# Minibinder variants against a DUF4387 domain-containing protein

A phenylalanine ring, set among charged side chains on the target's strands, marked the binding site on this DUF4387 domain-containing protein from Alphaproteobacteria. All structures and effects on binding described here were computed, not measured, and may be mistaken.

Target: MARVSEIAAKVRSKNAGPFWLTIDIFCGSAEAFDRLRGALGDDRVARALGCAPAALKRFDIAELSVIKFSLPRPQVQGSIRDRDMHGASFANLVAELEIEDA

Starting binder: SASPEEIKAARALLKAMMKAYNAGPAMVALKKMKKLAKKGLKASGGSPVMRDIMDAFNEYEKEVNGTDDEKDQTQLLAEYLEDVFSIIMEHQ

Backbone model:
Amino acid sequence: MARVSEIAAKVRSKNAGPFWLTIDIFCGSAEAFDRLRGALGDDRVARALGCAPAALKRFDIAELSVIKFSLPRPQVQGSIRDRDMHGASFANLVAELEIEDA
Amino acid sequence: SASPEEIKAARALLKAMMKAYNAGPAMVALKKMKKLAKKGLKASGGSPVMRDIMDAFNEYEKEVNGTDDEKDQTQLLAEYLEDVFSIIMEHQ
């Protein structure tokens, strides 16, 4: 068992425009990419993020060894005009997922 | 949203940048990506999608030049290219 953060070079989350949040797993190698894309199912990631599976979009970018997820941007407590919502906690929710050994 | 022609040009630009990223050292790739971004912006007449790609490049260039670690530079370029992918999708 290894965490995503122990396999991937970096896990990043960012706002993508006013309506979307993205989480990028920079796998760092083709081997890590193949391992992570095979182990991370959409339903599992959606549960970790508290997001409906149908709302989660996924892109496997083999040329960069990146797995990208996009989800609707959750409402930020306190201010609806804060488009620079701090997203580091969303990256951590994916980064801490445990991956079974191959 | 961008026209089909503008999206096609931006996708071709991204493909060329990915080739540079995979072909050589990070600082060589950075130099090639800069030329490609400038050429794309000029050829498009300053289209919004090409402007966003160039603006993102300028921000990442500052970060790449702020470190002399090849691994950090390579990671920053990967982040830039993923941002270019996202920019193109937002303009479709």

The 92-residue starting binder, the first lead, met the target mainly through helix 4, which lay across that ring, Phe26. All edits were to the binder.

Design 1. Glu82Lys and Glu90Leu changed helix 4. Glu82 had formed salt bridges with target Arg12 and Lys68, beside Asp24 and Phe26, while Glu90 had grazed target Ala16 and Gly17. The pair was expected to hurt binding badly. No reliable complex emerged, though a long, positive lysine plausibly suited those basic neighbours poorly.

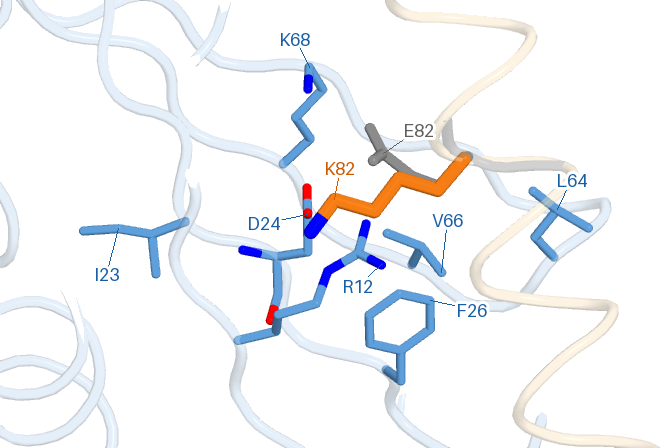
Glu82Lys is overlaid on the earlier pose near target Arg12, Asp24 and Lys68, with the old side chain gray, the new orange and target residues blue. Dashes in these pictures mark polar contacts in a single prediction; the text counts only contacts that most of the models share.

Design 2. Asn22Arg replaced a helix 1 residue that had brushed target Glu63, and Leu81Tyr a helix 4 residue resting on target Leu64. These edits were expected to hurt. The binder's placement was uncertain, but tyrosine may have been too bulky beside Leu64.

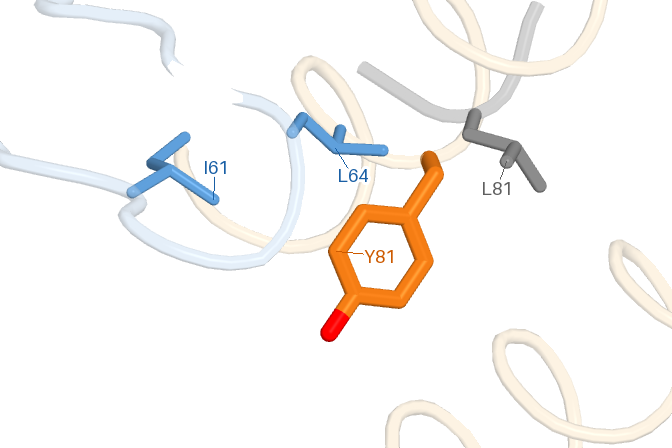
Leu81Tyr is shown with target Ile61 and Leu64.

Design 3. Glu79Tyr and Glu82Tyr replaced acids that had paired with target Lys10 and Arg12, and with Arg12 and Lys68, respectively. The change was expected to hurt severely. No dependable pose was found; lost charge pairing at 79 and crowding at 82 were possible causes.

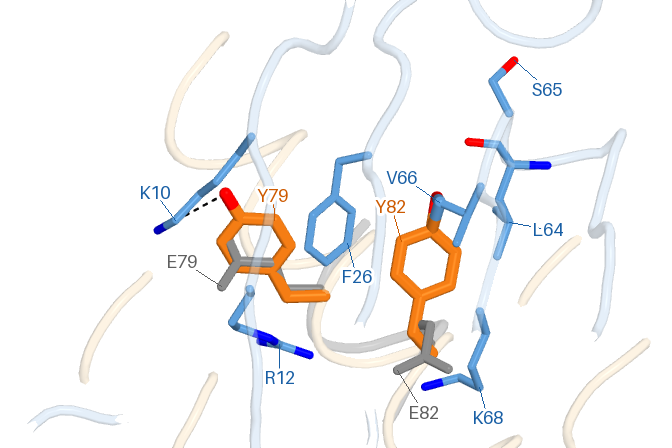
Glu79Tyr and Glu82Tyr appear with target Lys10, Arg12, Phe26 and Lys68.

Design 4. Glu79Trp replaced the partner of target Lys10 and Arg12, while Phe85Glu replaced a helix 4 ring lying against target Phe59, Ile61 and Lys68. Together they were expected to hurt greatly. The complex was unresolved, but removing charge from a basic patch and adding it to a greasy one could both have been costly.

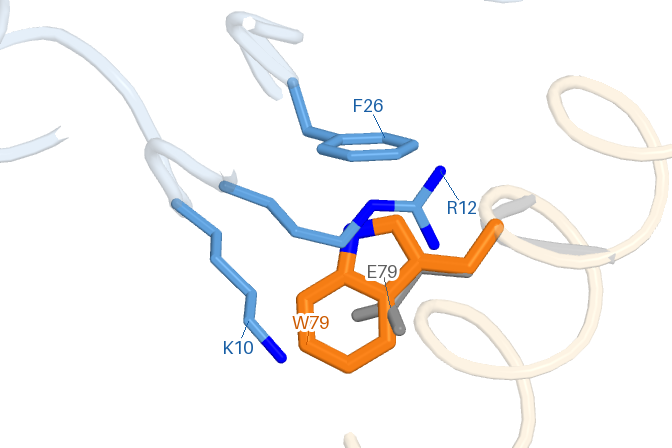
Glu79Trp is overlaid on the earlier pose beside target Lys10, Arg12 and Phe26.

Design 5. Gln75Ile and Asp83Trp altered helix 4, where Gln75 had touched target Lys10 and Phe26 and Asp83 had formed salt bridges with Arg12 and Lys14. This was expected to hurt. New contacts could not be assigned, although tryptophan had no charge to sustain those bridges.

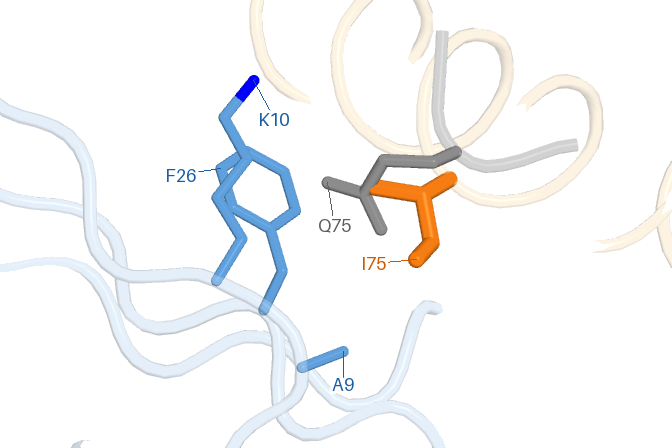
Gln75Ile is shown with target Ala9, Lys10 and Phe26.

Design 6. Glu79Leu and Asp83Tyr removed the acids facing target Lys10, Arg12 and Lys14. The combination was expected to hurt heavily. The binder found no convincing placement, probably because this positive stretch of strand had lost its complementary charges.

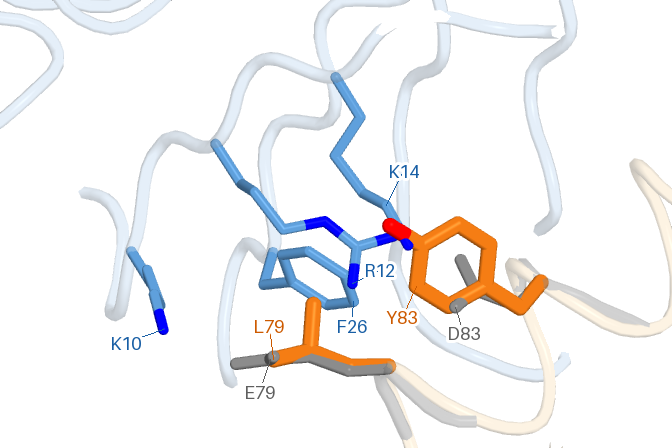
Glu79Leu and Asp83Tyr are overlaid on the earlier pose near target Lys10, Arg12 and Lys14.

Design 7. Phe85His changed the ring against target Phe59, Ile61 and Lys68, and Glu90Gln neutralized the acid skimming Ala16 and Gly17. The edits were expected to help greatly, and this became the current lead. His85 kept the ring's contacts and added a hydrogen bond to Lys68, while Gln90 settled against Ala16. Either could have contributed.

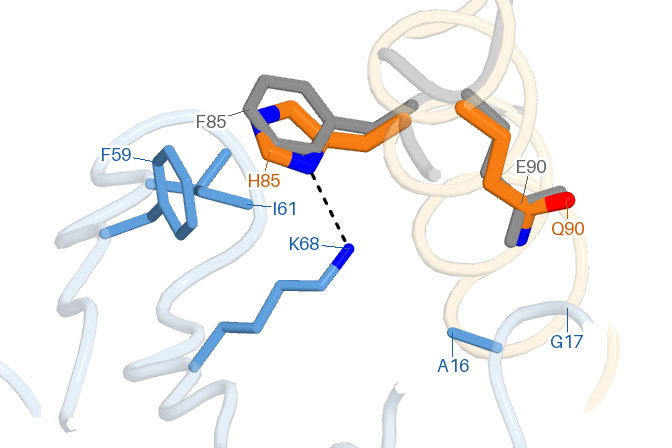
Phe85His and Glu90Gln appear with target Ala16, Phe59, Ile61 and Lys68.

Design 8. Gln75Tyr replaced a contact with target Lys10 and Phe26, and Glu82Gln neutralized a residue bridging to Lys68 beside Asp24 and Phe26. Relative to the current lead, they were expected to hurt badly. No trustworthy pose showed why. Glutamine kept the bulk without the salt bridge, but the tyrosine could also have been responsible.

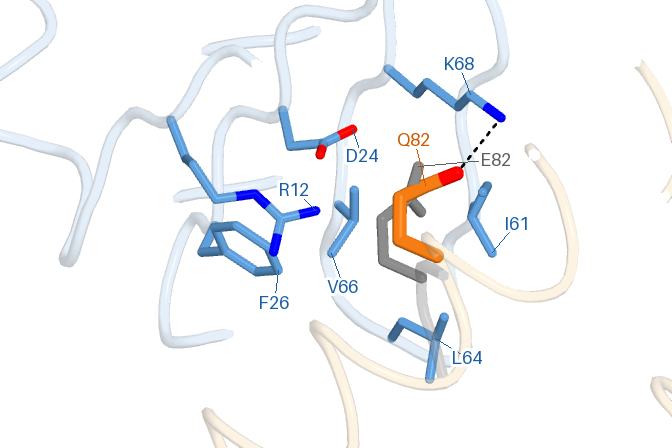
Glu82Gln is shown among target Arg12, Asp24, Phe26 and Lys68.

Design 9. Asn22Lys and Ser86Asn changed residues that had hydrogen-bonded to the backbone of target Glu63 and to Lys68, respectively. The pair was expected to hurt. Asn86 kept its bond from helix 4, but Lys22 merely rested on Glu63. Binder Glu82 also shifted its contacts, and Gln75 left target Lys10. The lost backbone bond may have mattered.

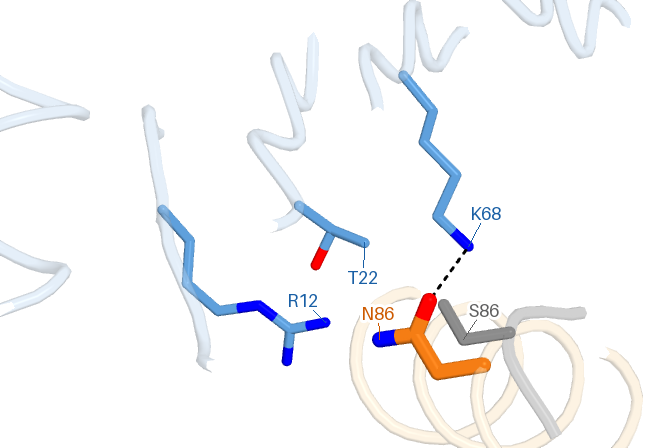
Ser86Asn appears with target Arg12, Thr22 and Lys68.

Design 10. Tyr60Asp replaced helix 3's hydrogen-bond partner for target Arg12, and His85Gln removed the ring against Phe59, Ile61 and Lys68. These were expected to hurt severely. The pose was unreliable; aspartate may have been too short to reach Arg12, and glutamine a poor substitute for a flat ring.

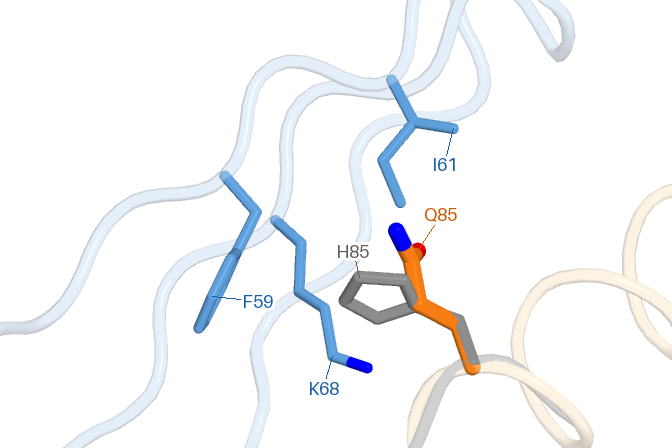
His85Gln is overlaid on the earlier pose beside target Phe59, Ile61 and Lys68.

Design 11. Thr74Lys changed a helix 4 residue with no persistent target contact. Glu82Ala shortened the acid that had paired with target Lys68 but sat close to Asp24. The edits were expected to help, and both entered the current lead. Lys74 made no lasting contact, while Ala82 touched target Phe26 and made a backbone hydrogen bond with Lys68. Relief of crowding and repulsion was a plausible reason, although Glu82Ala was never tested alone. Elsewhere, binder Asp83 now lay near Asp24, Gln75 left target Lys10, and His85 lost its hydrogen bond.

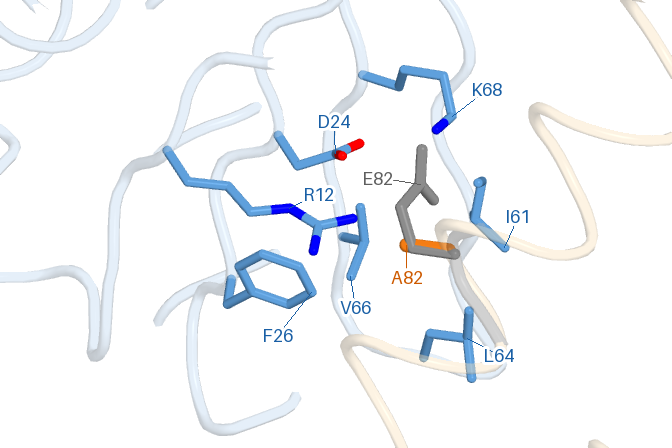
Glu82Ala is shown among target Arg12, Asp24, Phe26 and Lys68.

Design 12. Asn22Arg replaced the residue bonded to the backbone of target Glu63, and Glu79Trp the acid paired with Lys10 and Arg12. This was expected to hurt greatly. Arg22 only grazed Glu63, and Trp79 lay against Lys10 and Phe26 without salt bridges. Binder Gln75 and Ala78 both lost Phe26, suggesting that the large ring also disturbed nearby packing.

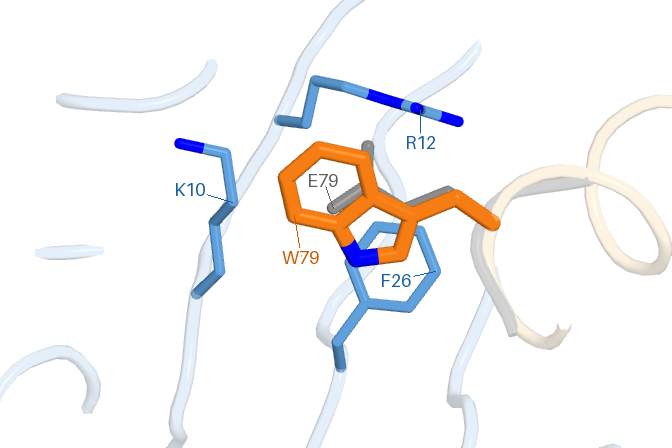
Glu79Trp appears with target Lys10, Arg12 and Phe26.

Design 13. Leu77Ile altered a helix 4 residue without stable target contact, and Gln90Glu restored the acid beside target Ala16. They were expected to make little difference and were not kept. Ile77 stayed uninvolved and Glu90 still touched Ala16, so charge at 90 seemed unimportant here.

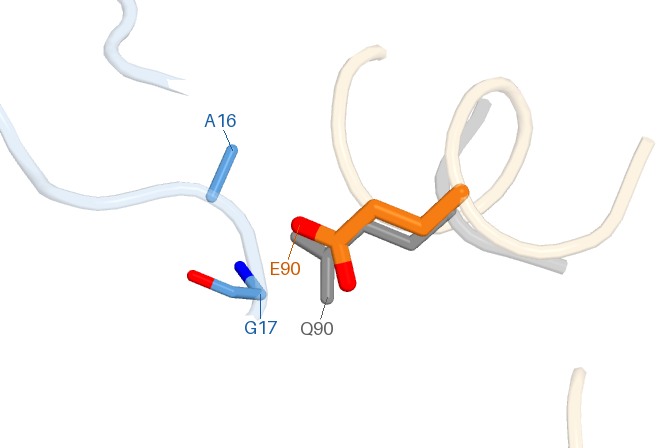
Gln90Glu is shown with target Ala16 and Gly17.

Design 14. Leu81Ala trimmed the side chain on target Leu64, and His85Phe restored the original ring against Phe59, Ile61 and Lys68. The expected effect was neutral, and the current lead stood. Both positions kept their partners. Each edit of design 7 had now been reversed, alongside another change, without evident cost, so the contacts left that large gain unexplained.

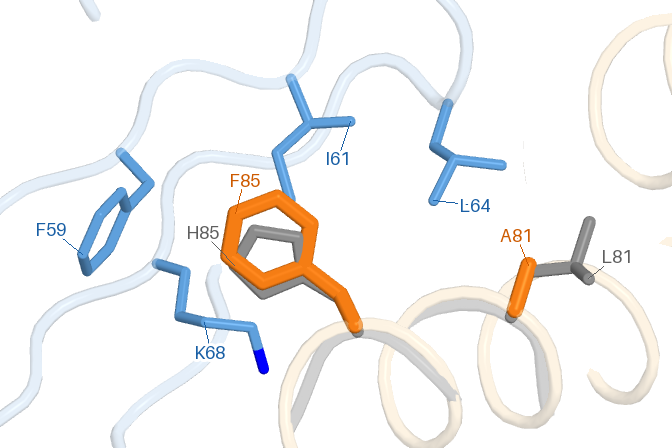
His85Phe and Leu81Ala appear with target Phe59, Ile61, Leu64 and Lys68.

Design 15. Ala78Met enlarged a helix 4 residue touching target Phe26, and Leu81Ile reshaped the one on Leu64. Together they were expected to hurt. Met78 reached target Phe26, Leu64 and Val66, and Ile81 kept Leu64, but binder Gln75 lost Phe26. The extra bulk may have wedged the helix away from the ring.

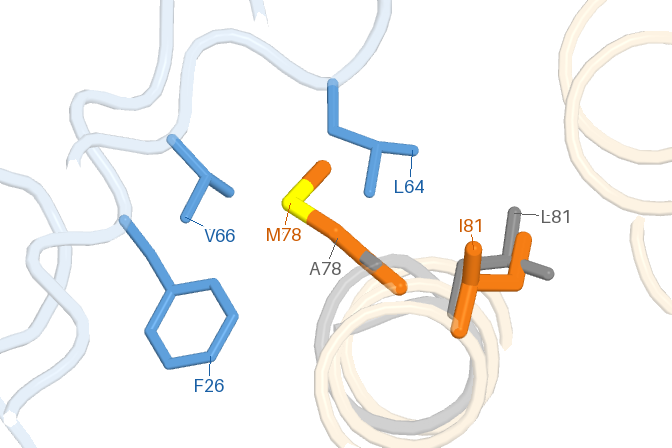
Ala78Met and Leu81Ile are shown with target Phe26, Leu64 and Val66.

Design 16. Met33Ile changed a helix 2 residue with no regular target contact, and Ser86Asp replaced a hydrogen-bond partner of target Lys68. Binding was expected to stay about the same, and neither edit was kept. Ile33 remained uninvolved. Asp86 formed a salt bridge with Lys68 but took binder Asp83's place as the acid close to target Asp24, so attraction and repulsion may have cancelled.

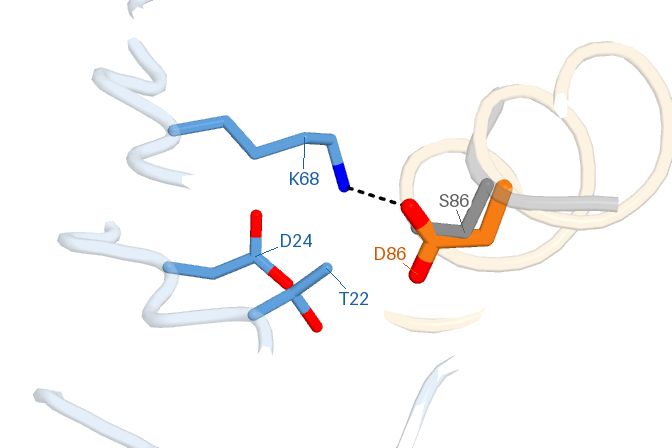
Ser86Asp appears with target Thr22, Asp24 and Lys68.

Design 11 was the best overall. It carried Thr74Lys, Glu82Ala, Phe85His and Glu90Gln, had a confidently modelled interface, and was predicted to bind far better than the start.

Final binder: SASPEEIKAARALLKAMMKAYNAGPAMVALKKMKKLAKKGLKASGGSPVMRDIMDAFNEYEKEVNGTDDEKDQKQLLAEYLADVHSIIMQHQ

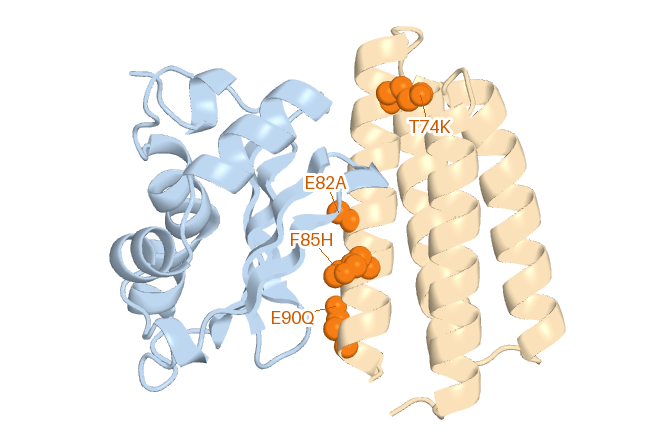
The final complex shows the target in pale blue and the binder in pale orange, with side chains that differ from the start as orange spheres.

The predictions favored acids at binder positions 79 and 83, facing target Lys10, Arg12 and Lys14, and small side chains at 78 and 82 against Phe26. At 85 they favored a ring, histidine or phenylalanine, over target Phe59 and Ile61. The best design also kept hydrogen bonds from binder Asn22, Tyr60 and Ser86 to the target's Glu63 backbone, Arg12 and Lys68, respectively, and covered target Leu64 with Met18, Tyr21 and Leu81. Alanine at 81, aspartate at 86 and glutamate at 90 appeared tolerable. Although edits always came in pairs, the predictions argued against hydrophobic replacements at 79 or 83, added bulk at 78, 81 or 82, long basic residues at 22, and loss of the ring at 85.